Reading the interface between a minibinder and a Bacillota nuclease

The surface this binder covers is a patch of largely hydrophobic strand residues, bordered by loops that offer backbone groups and lysines. It belongs to the Phage-Barnase-EndoU-ColicinE5/D-RelE like nuclease 3 domain-containing protein from Bacillota.

The target sequence, which may be one domain of the protein: MEGNKINTDYIFITEDPLGREVRLKSTTWNYHIVGGDHTREEFIGQEDMVKSVIQDPCVILPNNPDDQHDTRQKYIDLVQLPKFKSLKALVVIVDHKDEAYGDVVTVIAKSRLNQETGGAIYVRPKFTGKR

The starting minibinder, 66 residues long: NREKTKEEKIEEGFEKLMSIPKLRAYVRKEYGRNLTEDQVEILMRFVARLALEEIITYLEEIAEEQ

A model of the two together, with the target as the first chain:
């Protein structure tokens, strides 16, 4: 071991700005985000960018504020992806089913946000979406 | 360089958009009515930057086509 134990079941395990553990499973990344029937080429090699948005999002929104049983939350920031000339809104959907941790469900790059959000769970004090 | 960069054009657009009362009202409607003024400003800049990125990138693509 190079001084740290490496868990190959996870691409990363990190902490959001609210002190919550968030995990990205290798199976989720390889078979649901960058792999599958429609290759999402924009995310290949971008694991660190996804992790950074979880650690320092501009905003965290509930996924469905009208459904109290929906434990998913959207971590959103502006990112520069290699495939695009413009900044995109990176939306990382994390399921906080267990209070101890959240699991990444999927990642989406959008040119605009939906207009019905139901209020922010967290808002960054400074805008850093350029990086 | 004498020509404005993309970032300089975006910053000028931010100044203009941040003065629009409708943008502030939009942010409070969409992201929460109880947000602090600092939080509203952060979200206004986010929304404005996303819109400006699309517009400026499109205009640059047209210019490159000549």
């Amino acid at each position: 071991m190079e001084g740290n134990k490496i868990n190959t079941d996870y691409i990363f395990i990190t902490e959001d700005p609210l002190g919550r553990e968030v995990r990205l499973k290798s199976t989720t990344w390889n078979y649901h985000i960058v792999g599958g029937d429609h290759t999402r080429e924009e995310f290949i090699g971008q694991e660190d960018m996804v992790k950074s948005v979880i650690q320092d999002p501009c905003v965290i929104l509930p996924n469905n504020p009208d459904d109290q049983h929906d434990t998913r939350q959207k971590y959103i920031d502006l990112v520069q992806l290699p495939k695009f000339k413009s900044l995109k809104a990176l939306v990382v959907i994390v399921d906080h089913k267990d209070e101890a941790y959240g699991d990444v469900v999927t990642v989406i790059a959008k040119s605009r946000l939906n207009q019905e959000t139901g209020g922010a769970i967290y808002v960054r004090p400074k805008f850093t979406g350029k990086r | 360089n004498r020509e404005k960069t993309k970032e300089e054009k975006i910053e000028e657009g931010f100044e203009k958009l941040m003065s629009i009362p409708k943008l502030r009202a939009y942010v409070r409607k969409e992201y929460g009515r109880n947000l602090t003024e600092d939080q509203v400003e952060i979200l206004m800049r986010f929304v404005a930057r996303l819109a400006l990125e699309e517009i400026i990138t499109y205009l640059e693509e047209i210019a490159e086509e000549q």

The binder's third helix makes most of the contacts, with Phe46 resting against target Cys58, Ile76, Asp77, Leu78 and Leu113. Its second helix meets target Leu61 and the loop from Gln115 to Ala120.

Each mutant carries one replacement in the binder and is compared with the parent sequence, the best design at that point. All structures and effects come from comparing computer predictions, not from measurements.

Q: What is your best estimate: does Q39V strengthen, weaken or preserve binding?

A: It weakens it greatly, by this estimate. Gln39, on the binder's third helix, lies against target Val123, while the mutant has no reliable placement. Valine is shorter and branches near the backbone, which may suit both the contact and the helix poorly.

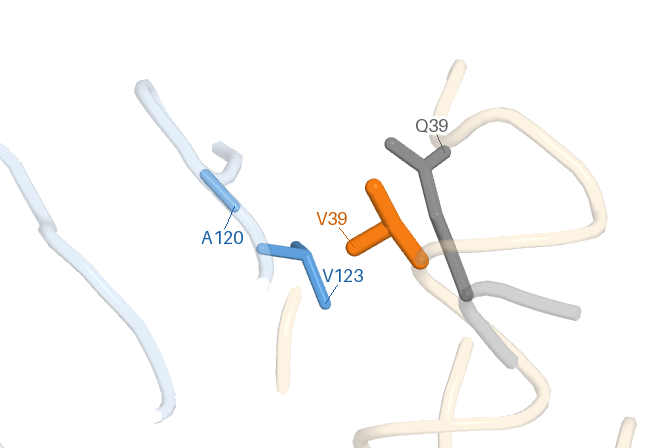
Q39V is overlaid on the parent's pose, with the old side chain gray, the new one orange and target Ala120 and Val123 blue. The close-ups each come from a single predicted structure, whose polar contacts are dashed; a bond that most other predictions lack is treated as absent in the text.

Q: If R49M were the only difference from the parent sequence, would binding remain the same?

A: No, it is predicted to decrease. Binder Arg49, on the third helix, touches target Leu78 and Leu87. Methionine offers a long nonpolar chain, yet its complex is uncertain, hinting that arginine's charged tip matters too.

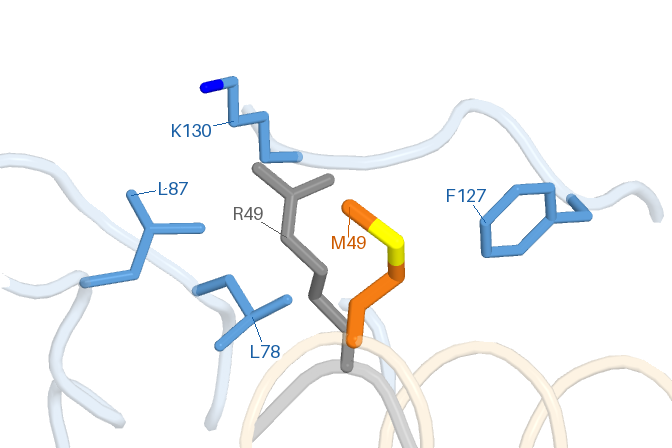
R49M is shown with target Leu78, Leu87, Phe127 and Lys130.

Q: Does E30K hurt binding?

A: No, it is predicted to help, and it enters the parent sequence. On the binder's second helix, Glu30 touches target Gln115 and hydrogen-bonds to the Glu116 backbone. Lysine instead bonds to the backbone of target Asn114, leans on Thr117 and pairs backbone to backbone with Gly118, suggesting a better fit to this loop. Binder Tyr31 gains a bond to target Glu116, and binder Asp38 reaches target Lys126, although binder Ile42 leaves target Phe127.

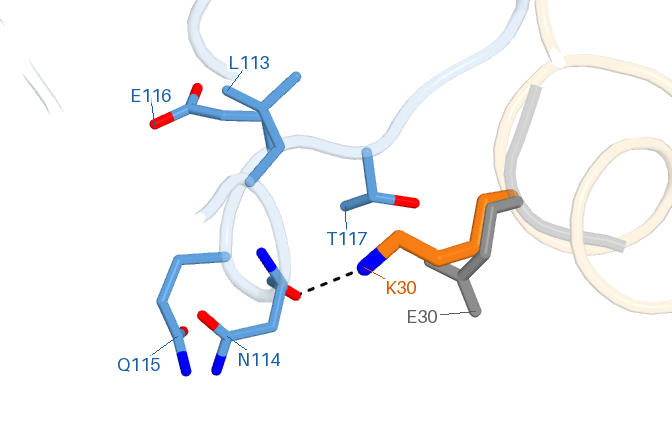
E30K is shown with target Leu113 through Thr117.

Q: Would you expect R49L to strengthen, weaken or preserve binding?

A: It should weaken it sharply, by this estimate. Arginine's contacts with target Leu78 and Leu87 give way to an unresolved complex. As with methionine, a hydrophobic side chain seems insufficient, even beside leucines.

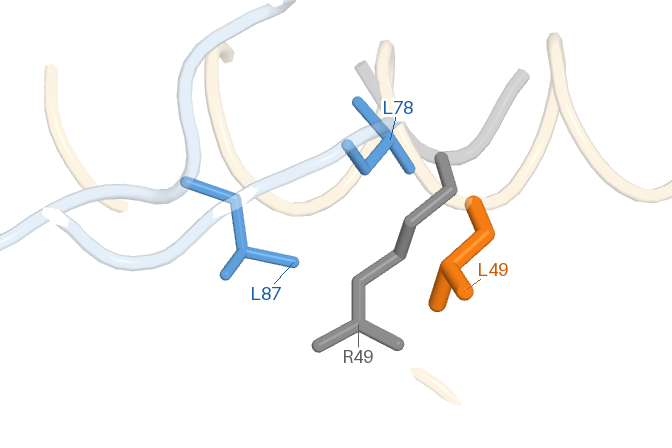
R49L is overlaid on the parent's pose beside target Leu78 and Leu87.

Q: With I42N as the only change, would binding stay the same?

A: No, predicted binding falls. Binder Ile42, on the third helix, sits against target Val123 and Lys126. Asparagine instead bonds to the backbones of target Arg124 and Phe127. Binder Gln39 and Arg45 also gain contacts, but Asp38 loses target Lys126. The new hydrogen bonds apparently do not repay the lost packing in this parent.

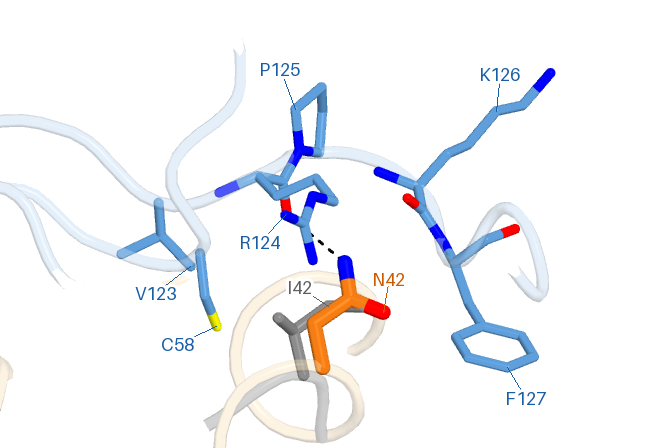
I42N is shown with target Cys58 and Val123 through Phe127.

Q: Does E53Y hurt binding?

A: No, predicted binding is essentially unchanged, and the parent sequence stays. At this third-helix position, tyrosine still touches target Leu87 but lacks glutamate's bond to its backbone. Binder Arg49 and Leu50 lose some packing, perhaps offset by a new salt bridge from binder Asp38 to target Lys126.

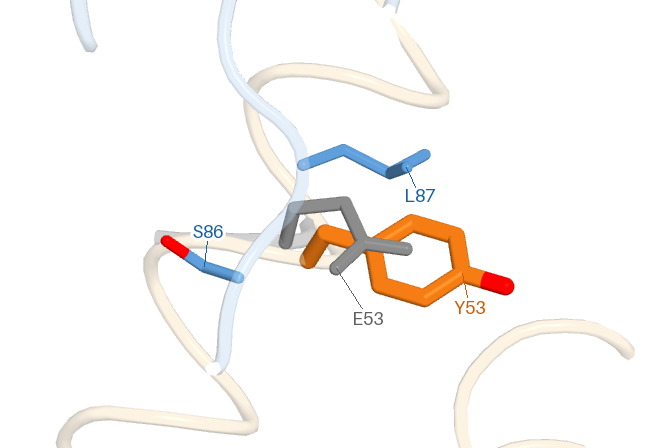
E53Y is shown with target Ser86 and Leu87.

Q: By your estimate, does I42W strengthen, weaken or preserve binding?

A: It weakens predicted binding severely. Isoleucine fits against target Val123 and Lys126, whereas the mutant finds no dependable position. The indole may be too large for the space.

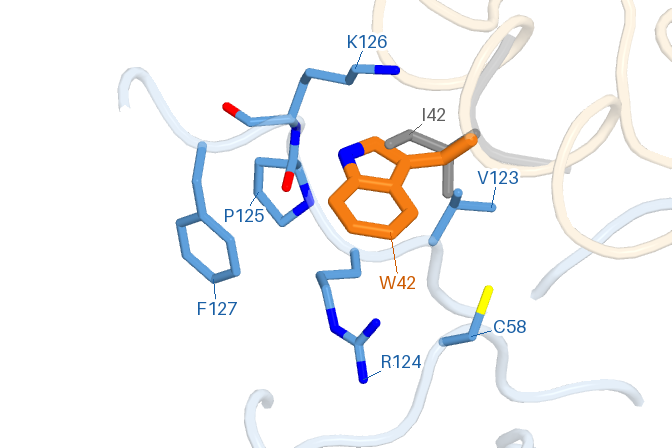
I42W is shown with target Cys58 and Val123 through Phe127.

Q: If only E41Q were introduced, would binding remain the same?

A: Yes, about the same in the prediction, so it is not kept. Binder Glu41, on the third helix, only grazes target Lys126, and glutamine makes no lasting contact. There seems little to lose.

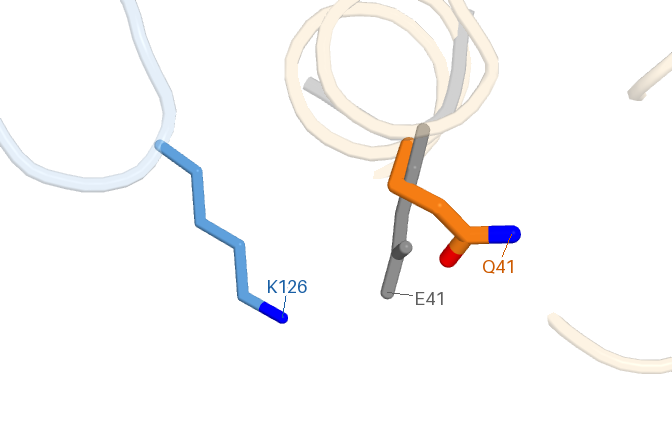
E41Q is shown with target Lys126.

Q: Does I42F harm binding?

A: Yes, the predicted harm is large. Isoleucine's packing with target Val123 and Lys126 gives way to an uncertain arrangement. Together with tryptophan, this suggests that aromatic rings crowd the site.

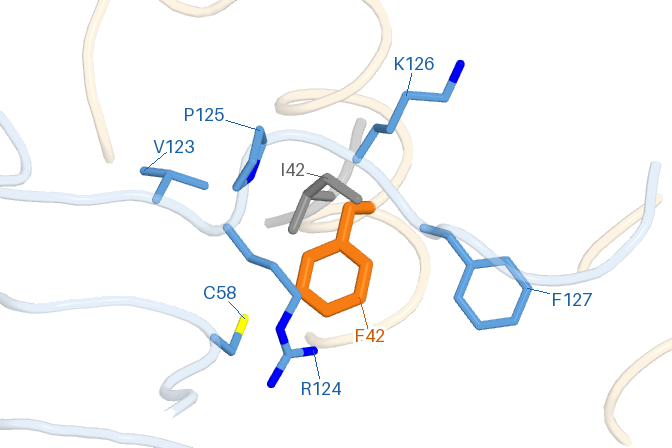
I42F is shown with target Cys58 and Val123 through Phe127.

Q: With binder Lys30 now present, does Q39V strengthen, weaken or preserve binding?

A: It again weakens it greatly, by this estimate. Glutamine still meets target Val123, and the valine mutant still cannot be placed reliably. The new loop contacts evidently do not compensate.

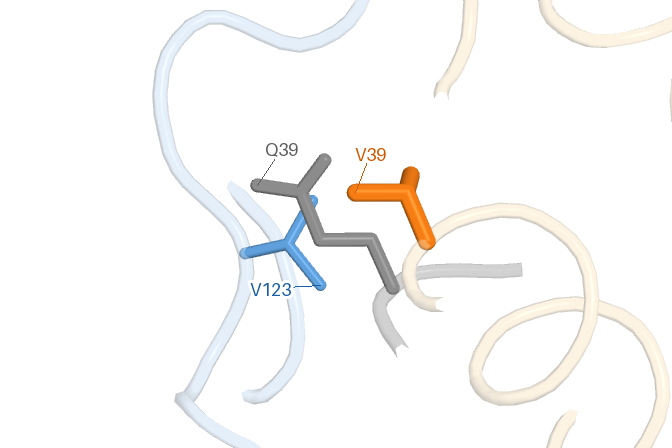
Q39V is shown with target Val123.

Q: If Y31H were the sole difference, would binding hold steady?

A: No, it is expected to drop steeply. Binder Tyr31, on the second helix, rests on target Leu61, bonds to the Glu116 backbone and pairs its own backbone with that of Ala120. Histidine merely brushes these residues, and binder Lys30 loses target Asn114, Thr117 and Gly118. Tyrosine's larger ring may brace this whole region.

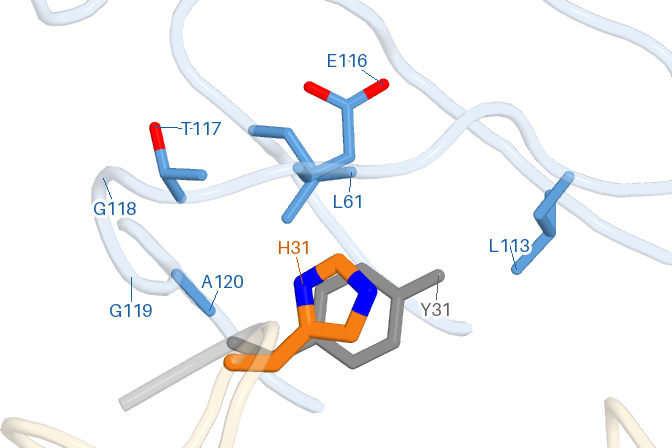
Y31H is shown with target Leu61, Leu113 and Glu116 through Ala120.

Q: Does L43F hurt binding?

A: Yes, badly, according to the prediction. Binder Leu43, on the third helix, nestles against target Val59 and Val123. Phenylalanine is also hydrophobic but yields no trustworthy complex, so size or shape is the likely problem.

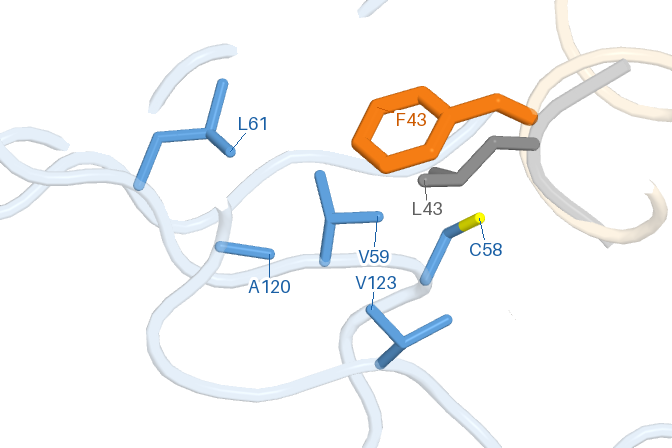
L43F is shown with target Cys58, Val59, Leu61, Ala120 and Val123.

Q: Is Y31T likely to strengthen, weaken or preserve binding?

A: It weakens it greatly, by this estimate. The binder's placement becomes uncertain, and threonine is probably too short to reproduce tyrosine's contacts with target Leu61 and Glu116.

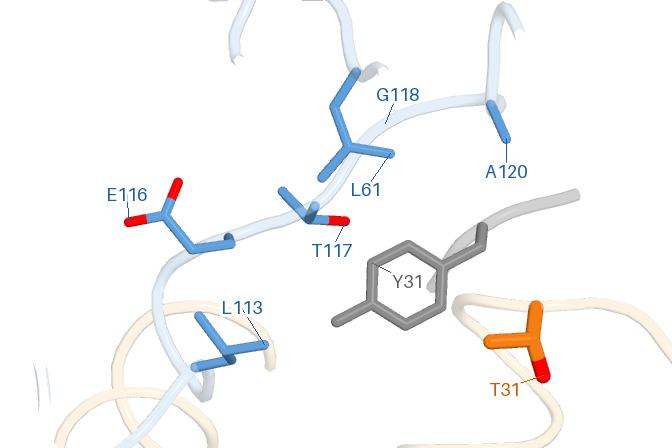
Y31T is overlaid on the parent's pose near target Leu61, Glu116 and Ala120.

Q: Would binding remain the same with Y31N alone?

A: No, a large decrease is predicted. Asparagine keeps the backbone pairing with target Ala120 but loses Leu61 and Glu116, and binder Lys30 again releases the loop. The backbone bond seems inadequate without tyrosine's side chain.

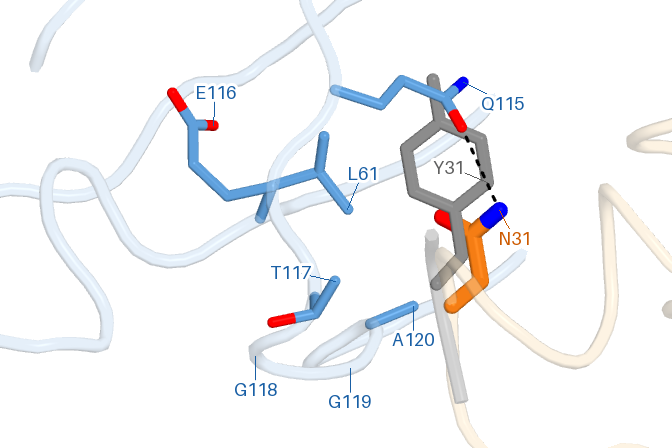
Y31N is shown with target Leu61 and Gln115 through Ala120.

Q: Does E53S hurt binding?

A: No, it improves predicted binding and joins the parent sequence. Serine keeps both the packing with target Leu87 and the bond to its backbone, which tyrosine lacks. Binder Tyr31 gains target Thr117, while binder Arg49 loses target Leu87. A small hydroxyl may do glutamate's job without the cost of partly burying a charge.

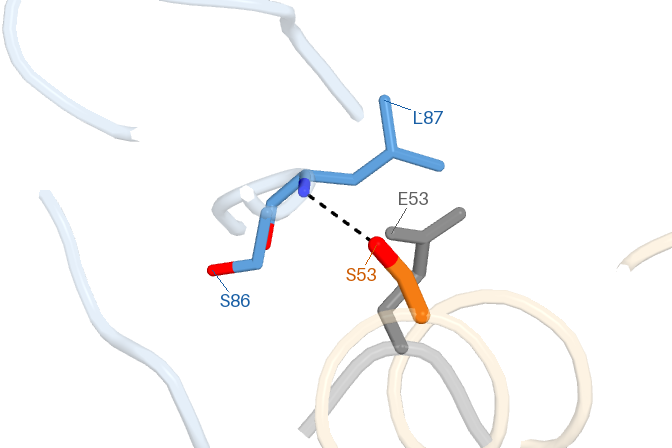
E53S is shown with target Ser86 and Leu87.

Q: What is your estimate for I20S: stronger, weaker or preserved binding?

A: Stronger, by this estimate, and the replacement is carried forward. Neither residue at this binder loop position makes steady contact with the target, and binder Tyr31 loses its packing with target Thr117. The contacts do not explain the gain.

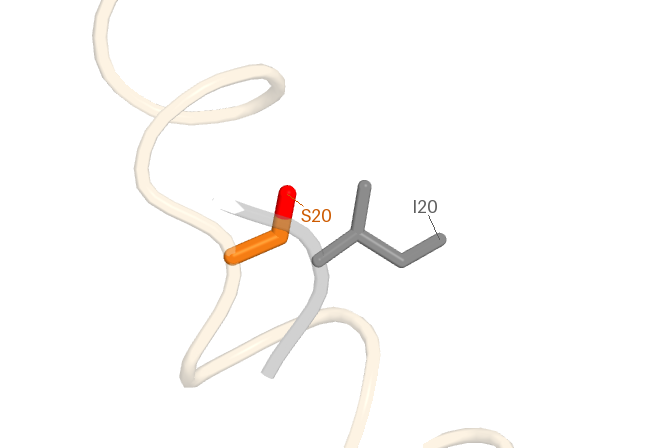
I20S is shown with no target residue near enough to draw.

Q: If I42N were the only change to this newer parent sequence, would binding remain the same?

A: Yes, roughly so in the prediction, and isoleucine stays. Asparagine trades packing with target Val123 and Lys126 for a bond to the Arg124 backbone. Binder Leu35 and Gln39 gain contacts with target Val123, while binder Asp38 loses target Lys126 and binder Lys30 loses a bond to target Thr117. The cost of this replacement appears to depend on the surrounding sequence.

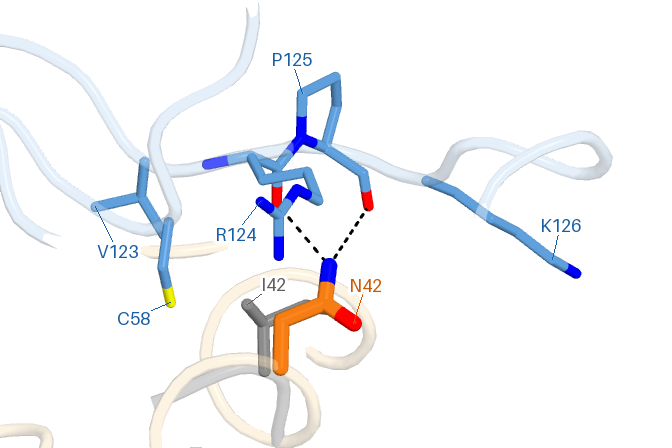
I42N is shown with target Cys58 and Val123 through Lys126.

Q: Does Q39M hurt binding?

A: Yes, predicted binding suffers greatly. Methionine still touches target Val123, but binder Lys30 loses target Thr117 and Gly118. Since valine also fares poorly, glutamine's polar amide may help position the binder.

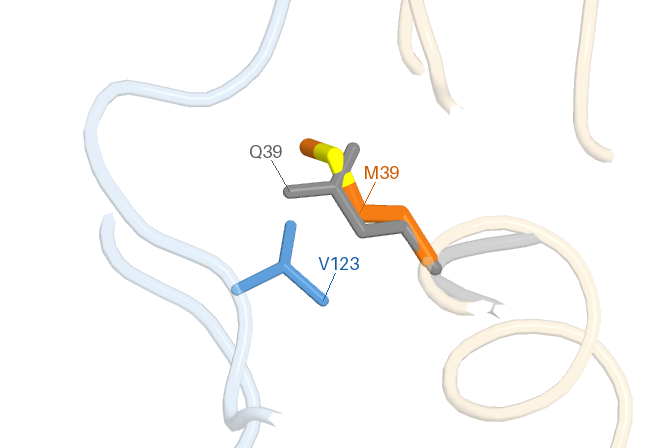
Q39M is shown with target Val123.

The best design overall combines I20S, E30K and E53S, has a confidently modelled interface and is predicted to bind far better than the start: NREKTKEEKIEEGFEKLMSSPKLRAYVRKKYGRNLTEDQVEILMRFVARLALSEIITYLEEIAEEQ

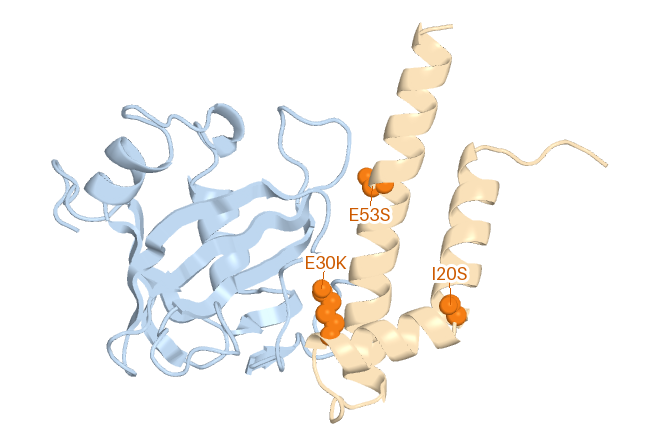
The final complex shows the target in pale blue and the binder in pale orange, with the side chains that differ from the start as orange spheres.

For this target, the predictions favor a helix with closely fitted hydrophobic side chains. Binder Ile42 and Leu43 cover target Val123 and its surroundings, and aromatic replacements are strongly disfavored at both. Asparagine at 42 is at best neutral. Binder Phe46 and Leu50 also line the interface, and Asp38, Glu41, Glu54 and Glu64 pair with target lysines in the final model. Of these, only Glu41 is varied, with little effect.

Beside the target's loops, the predictions favor lysine at binder position 30, tyrosine at 31 and a small hydrogen-bonding serine at 53, all engaging the target backbone. Serine is also preferred at 20, away from the interface. They argue against smaller side chains at 31, and against exchanging binder Gln39 or Arg49 for nonpolar residues, even where the target surface opposite is hydrophobic.